# Designing a nanobody against a Mesorhizobium DUF2285 protein

The target is a DUF2285 domain-containing protein from an unclassified Mesorhizobium.

Target sequence: MVSPLPDPEVADEAPSEPYLTPYDNKRVAMYMWLLDAAYDDEDWRVVARTVLHIDPEKEPKRAHRAWETHLARARWILKEGYKFLFPSPTTH

Starting nanobody, numbered sequentially along the chain: QLQLVESGGGLVQAGGSMRLSCAASRNLPNMLIGWHRQAPGKQRELVAKILRRTPNYADSVKGRFTISRDNTKNTVYLQMNSLKVEDTAVYYCAAVDFSIESSYWGQGTQVTVSS

A model of the two together, with the target as the first chain:
Amino acid sequence: MVSPLPDPEVADEAPSEPYLTPYDNKRVAMYMWLLDAAYDDEDWRVVARTVLHIDPEKEPKRAHRAWETHLARARWILKEGYKFLFPSPTTH
Amino acid sequence: QLQLVESGGGLVQAGGSMRLSCAASRNLPNMLIGWHRQAPGKQRELVAKILRRTPNYADSVKGRFTISRDNTKNTVYLQMNSLKVEDTAVYYCAAVDFSIESSYWGQGTQVTVSS
């Protein structure tokens, strides 16, 4: 499985807004990989290197923070953020 | 355009089991897919959803319902065990495509749980 989009640059921290952002929309594939990796209980260092493209040995604090916040964002999207994509609030 | 078709609903006794199917008209590998339900006079509520392999459940069904997908058949299933009268509702399959900010709904299937 490969990302269907060019890998956009990963911010040091994921968004924390209570709504979906353009940053999120461009990184759907990355969020899905993060959820898959968490499901498989993969080491965050491996995930940071392979999914986020941040070297955890050269930049351990940056890699860990990026992994931590982007995984939390993916989980928020699964639990709450998806709701912003359903149609009119007056019909369902 | 994506079409979602639910099947498998019907009448079942409390304590029983039922499996719903949601067949999609095309492959859904990167979409959030789930089941919502609406009882008469109530708002539609989430029951269960799955993104890739990660499921999430409403508290009211946790431990009783299991969502799964078969990508070879473009189908998502909801296995409902230990059914209660309170589970009576029309169940709708829904899919969300984050990359084009679009969502899709099926027509619904009735589930009736009798005491």

All structures and effects described here are model predictions, untested by experiment.

## The acidic patch and the helix around target M32

The first variant is M31V+R53D. Binder M31, in CDR1, only grazes target M32, while R53, in CDR2, forms salt bridges with target D36 and D40. The variant scores below the starting design, which remains the incumbent. No reliable binding pose emerges. An aspartate would probably repel the acidic patch, although its effect cannot be separated from that of M31V.

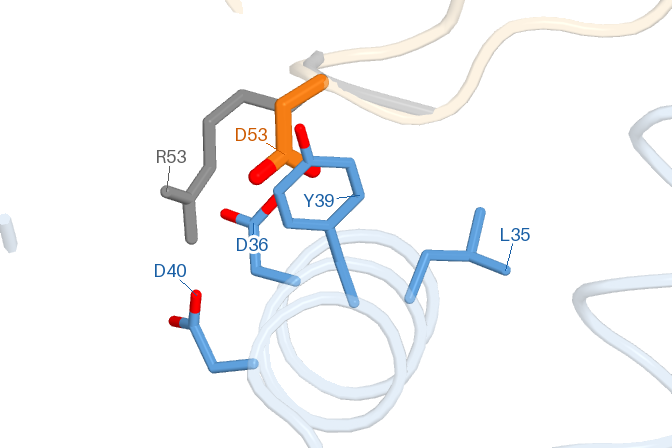
R53D is laid onto the earlier pose near target L35, D36, Y39 and D40, with the old side chain gray, the new one orange and target residues blue. Throughout, dashed lines are the polar contacts of just the one model drawn; some don't hold up in repeat predictions, and the text doesn't count them.

S99F changes a CDR3 serine that just brushes target V28. Predicted affinity increases, and the variant becomes the incumbent. F99 lies against target V28, A29 and M32. Covering this nonpolar surface apparently outweighs losses in CDR2, where L51 leaves target L35, R52 stops packing against D36, and R53 loses its D36 salt bridge.

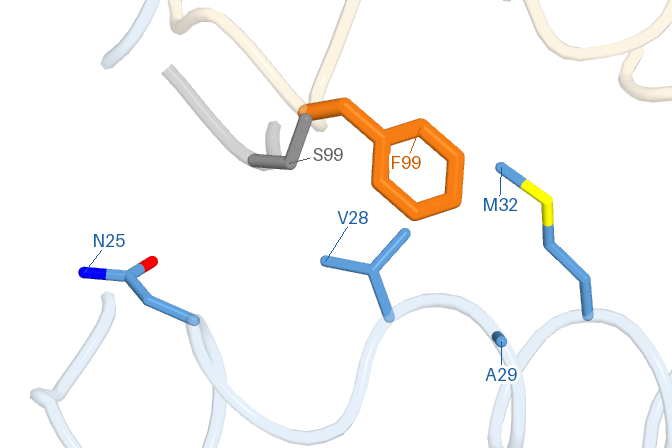
S99F is shown with target N25, V28, A29 and M32.

L51Y replaces a CDR2 leucine that touches target M32 and L78. This variant scores far below the incumbent and cannot be placed with confidence. The space between those residues may be too tight for a rigid ring with a polar tip.

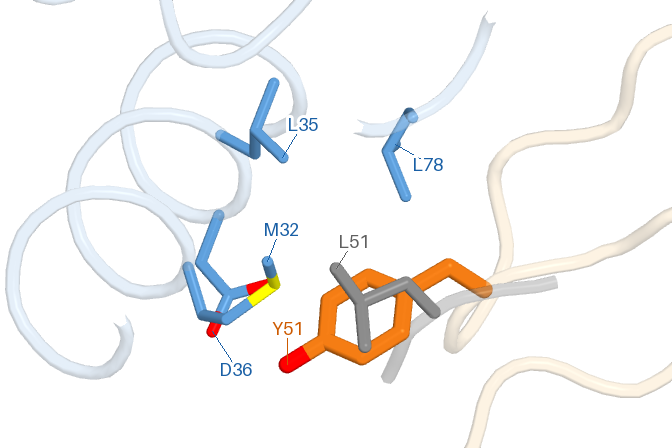
L51Y appears beside target M32, L35, D36 and L78.

## The hydrophobic pocket and its surroundings

F98E alters the CDR3 residue that sits among target V28, I77, Y82 and L85. Predicted affinity decreases sharply, and no dependable pose is found. The likely cost is twofold: the ring's packing is lost, and a carboxylate must shed water to enter a nonpolar pocket.

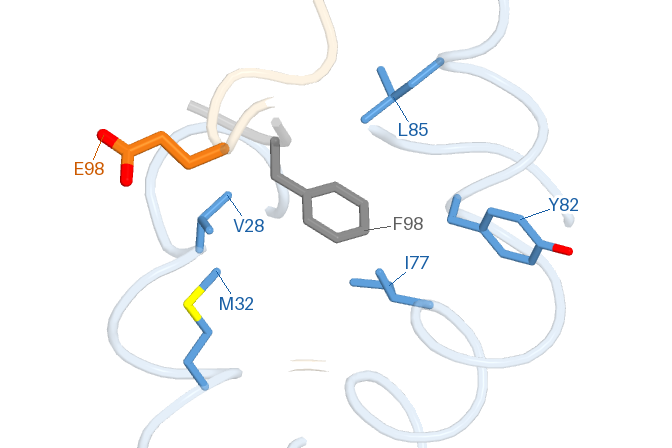
F98E is laid onto the earlier pose among target V28, M32, I77, Y82 and L85.

F99W+S102Y makes two swaps in CDR3, where F99 covers target V28, A29 and M32 and S102 scarcely reaches target L85. The pair scores far below the incumbent. Its pose is uncertain, so contacts offer no explanation, though either larger side chain could crowd the interface.

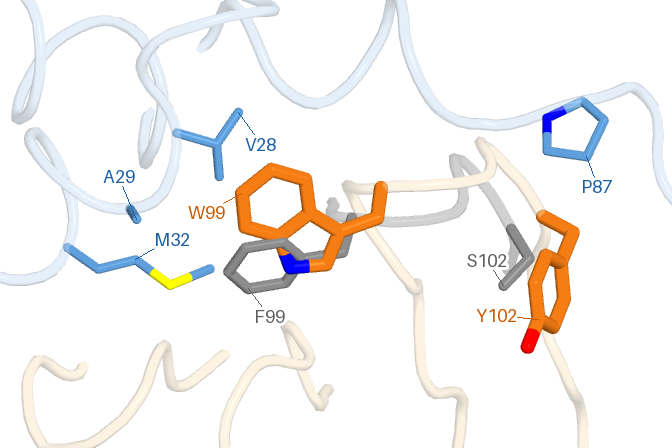
F99W+S102Y is shown with target V28, A29, M32 and P87.

T54I changes a CDR2 threonine resting on target L78. Predicted affinity increases greatly, and the swap joins S99F in the incumbent. I54 contacts target L35 and Y39 instead, while binder L32 picks up L78 and binder N56 draws away from it. Isoleucine keeps threonine's branched shape but is larger and wholly nonpolar, which probably suits this leucine and tyrosine surface.

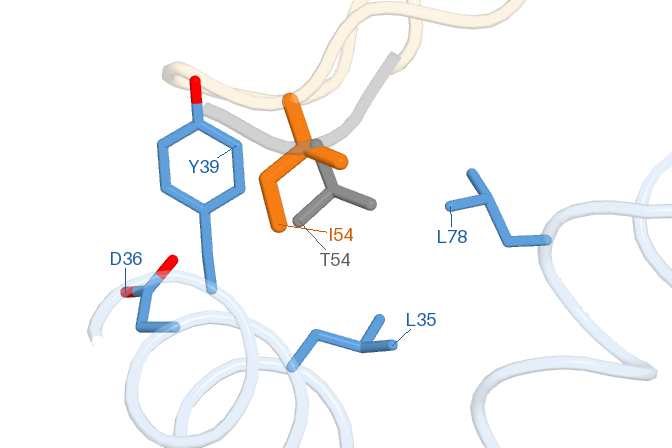
T54I is drawn with target L35, D36, Y39 and L78.

E101Q+S103G returns to CDR3. E101 hydrogen-bonds to target N25 and touches L85, while S103 hydrogen-bonds to the backbone of target L85 and touches F86. The variant scores above the incumbent, so both swaps are carried forward. Q101 rests against N25 and L85 without the hydrogen bond, and G103 makes a backbone-to-backbone hydrogen bond with L85. Glycine may let the chains approach, or removing a charge beside a leucine may help; neither swap is tested alone.

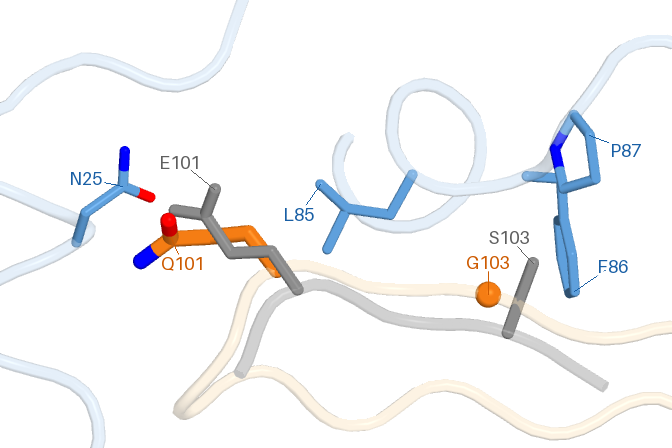
E101Q+S103G appears with target N25, L85, F86 and P87.

F98D puts aspartate in place of the ring contacting target V28, I77, Y82 and L85. The result is a large decrease in predicted affinity. D98 only skims V28, and binder F99 shifts from target A29 toward L35, I77 and L78. Binder V96 also loses target L85, and Q101 loses N25. As with glutamate, an acid seems poorly suited to this pocket, and the neighboring ring does not make up the loss.

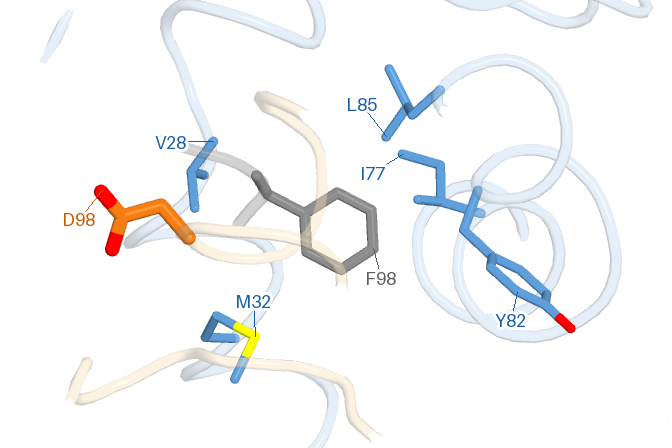
F98D is shown among target V28, M32, I77, Y82 and L85.

## Target L78 and the interface rim

In N30S+K49R, the CDR1 asparagine being replaced touches target M32. The CDR2 lysine hydrogen-bonds to the backbone of target L78 and lies along L78 and Y82. This variant scores below the incumbent. S30 keeps M32, and R49 keeps its interactions with L78 but loses Y82. Elsewhere, binder F98 gains target L78 and Q101 loses L85. Arginine's broad head may fit less well beside Y82, but N30S could also contribute.

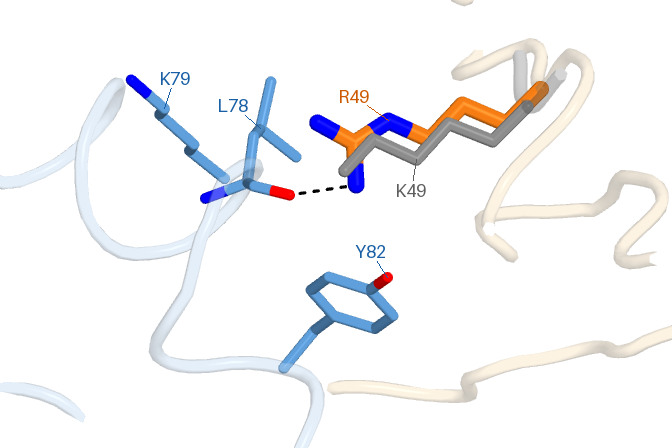
K49R is drawn beside target L78, K79 and Y82.

N56D adds a charge at a CDR2 position that now has only a glancing contact with target L78. Predicted affinity is essentially unchanged, and the incumbent stays. D56 makes no lasting contact with the target, which probably explains why the charge is tolerated.

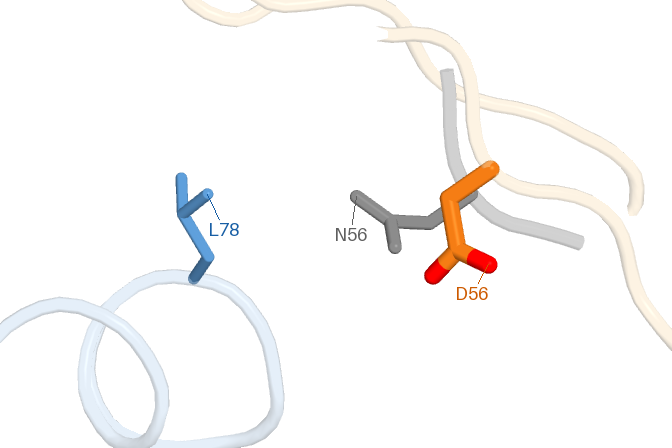
N56D is shown near target L78.

R52F+Y104E spans CDR2 and CDR3. R52 leans on target M32, hydrogen-bonds to its backbone and forms a salt bridge with D36, whereas Y104 hardly meets target F86. Predicted affinity decreases. F52 retains only the M32 packing, and E104 remains marginal. Binder R53 regains its bridge to target D36, while N30 loses M32. The loss of R52's polar bonds is a plausible cause, though Y104E cannot be ruled out.

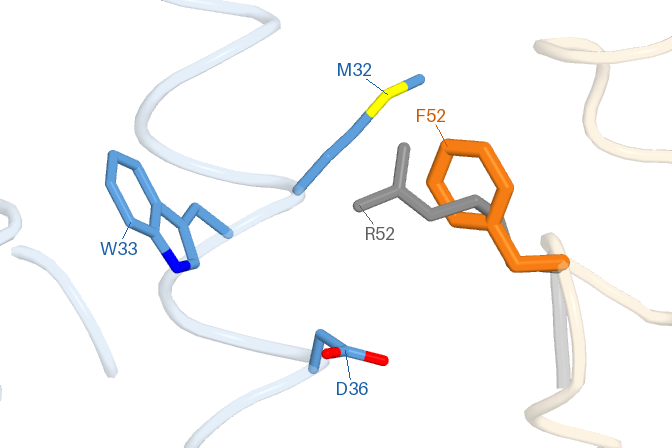
R52F appears with target M32, W33 and D36.

## Around target L85 and F86

S102K lengthens a CDR3 side chain at the fringe of target L85. The variant scores about level with the incumbent and is not kept. K102 is just as peripheral, and binder Q101 loses its L85 contact. The flexible lysine can presumably leave its charge in water.

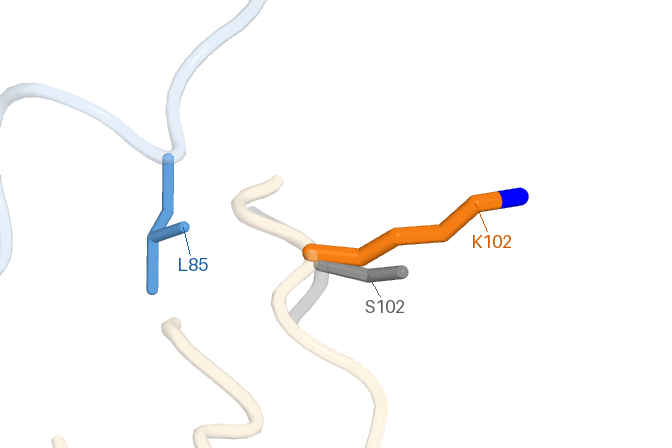
S102K is drawn next to target L85.

F98L offers a smaller nonpolar side chain to target V28, I77, Y82 and L85, all of which the phenylalanine touches. It scores below the incumbent. L98 holds V28 and I77 but misses Y82 and L85, while binder Q101 gains a hydrogen bond to target N25. The penalty is milder than with either acid, suggesting that nonpolar character helps but the ring is needed to span the pocket.

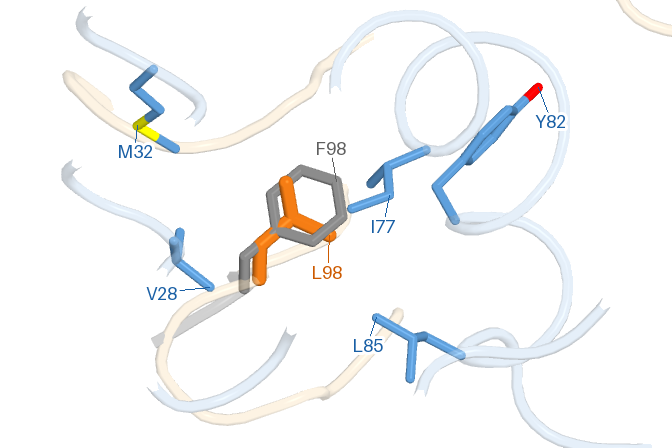
F98L is shown with target V28, M32, I77, Y82 and L85.

A94K changes a small residue at the base of CDR3 that sits against target F86. Predicted affinity decreases steeply, and the complex has no well-defined pose. There is probably little room for a long, charged side chain beside that ring.

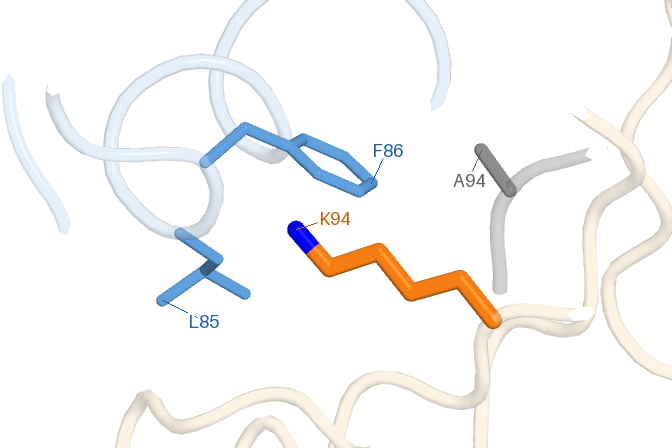
A94K appears beside target L85 and F86.

I54V+F98N shortens the CDR2 contact with target L35 and Y39 and replaces the CDR3 ring among target V28, I77, Y82 and L85. Together the swaps score far below the incumbent. V54 keeps only Y39, and N98 merely grazes V28. Binder F99 trades target A29 for L35 and I77, Q101 loses N25 and L85, and K49 gains a hydrogen bond to Y82. Given the other swaps at position 98, a poorly filled pocket is a likely cause, but the share due to I54V is unknown.

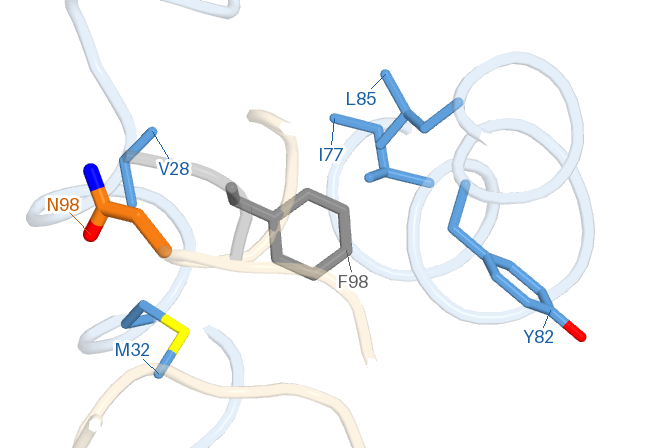
F98N is drawn among target V28, M32, I77, Y82 and L85.

## Target Y82 and the CDR1 contacts

K49F replaces the CDR2 lysine that lies along target L78 and Y82 and hydrogen-bonds to the L78 backbone. A decrease in predicted affinity follows. F49 touches only Y82, and binder framework residue H36 now contacts and hydrogen-bonds to that tyrosine. Phenylalanine's side chain cannot donate a hydrogen bond, and the gains at H36 apparently do not repay the lost hold on L78.

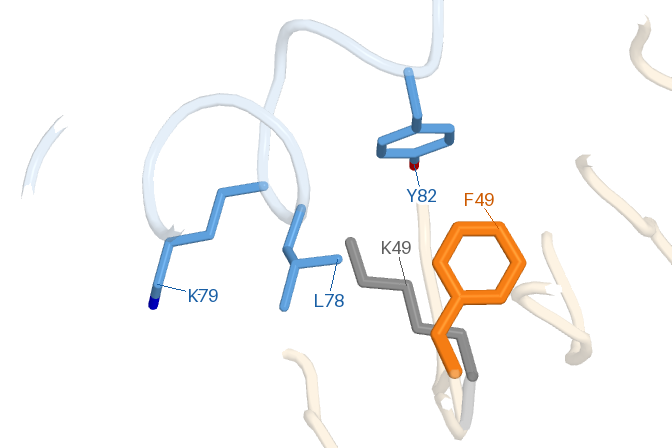
K49F is shown with target L78, K79 and Y82.

L32T+K49Y changes the same lysine along with a CDR1 leucine that also touches target L78 and Y82. The variant scores far below the incumbent. T32 has no stable contact, and Y49 touches L78 without the backbone hydrogen bond. Binder H36 again engages target Y82, F98 gains L78, and N30 loses M32. Weakening neighboring supports on one surface may explain the large drop, although the swaps cannot be judged separately.

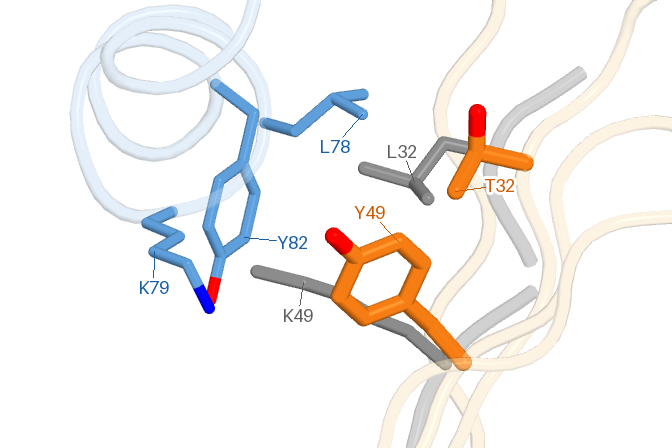
L32T+K49Y appears with target L78, K79 and Y82.

N30W enlarges the CDR1 residue resting on target M32. Predicted affinity decreases. W30 reaches both M32 and W33, but binder R52 moves its packing from target M32 to D36. Binder F98 gains M32, and Q101 loses L85 while forming a hydrogen bond to N25. The contacts give no clear explanation, though the bulky ring may disturb its neighbors.

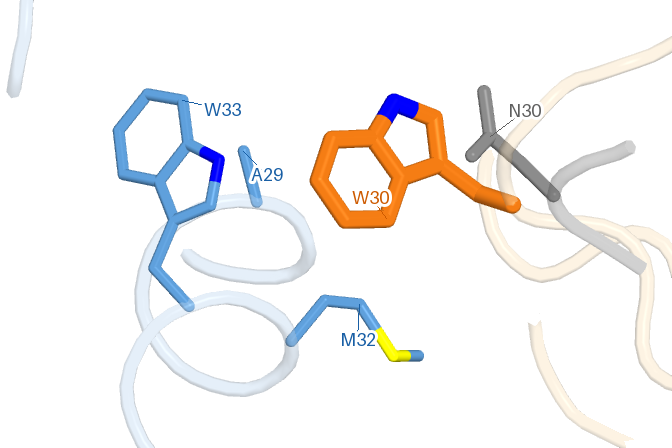
N30W is drawn beside target A29, M32 and W33.

## The whole interface

The best design carries S99F+T54I+E101Q+S103G. It scores far above the starting nanobody, and its interface is predicted with confidence.

Final sequence: QLQLVESGGGLVQAGGSMRLSCAASRNLPNMLIGWHRQAPGKQRELVAKILRRIPNYADSVKGRFTISRDNTKNTVYLQMNSLKVEDTAVYYCAAVDFFIQSGYWGQGTQVTVSS

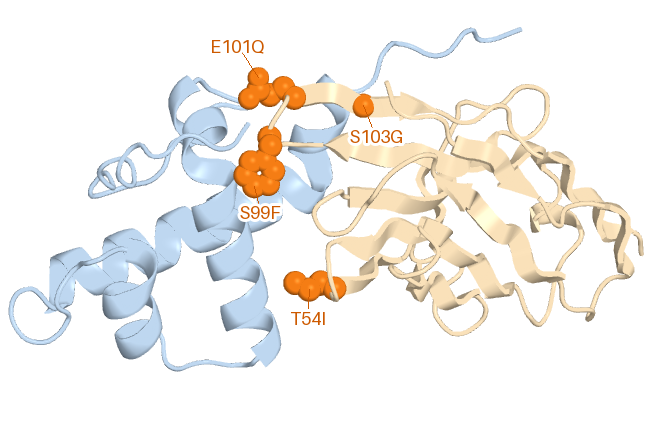
The final complex shows the target in pale blue and the binder in pale orange, with side chains that differ from the start as orange spheres.

The predictions favor a binder that covers this target's nonpolar surface with closely fitting side chains. Phenylalanine at binder position 98 spans target V28, I77, Y82 and L85, another at 99 covers V28, A29 and M32, and isoleucine at 54 meets L35 and Y39. Binder L32 and L51 support the contact with target L78, while a small A94 joins V96 and W105 around target F86.

The favored polar residues have specific partners. Binder K49 combines a hydrogen bond to the target L78 backbone with packing against L78 and Y82, and R52 and R53 pair with target D36 and D40. Binder Q101 and G103 are favored as a pair beside target L85. The peripheral positions 56 and 102 tolerate aspartate and lysine, respectively, without gain.

The predictions argue against a smaller or polar residue at 98, lysine at 94, and aromatic rings at 30, 49 or 51. Less directly, because the evidence comes from paired swaps, they also discourage enlarging F99 or giving up the arginines that face the acidic patch.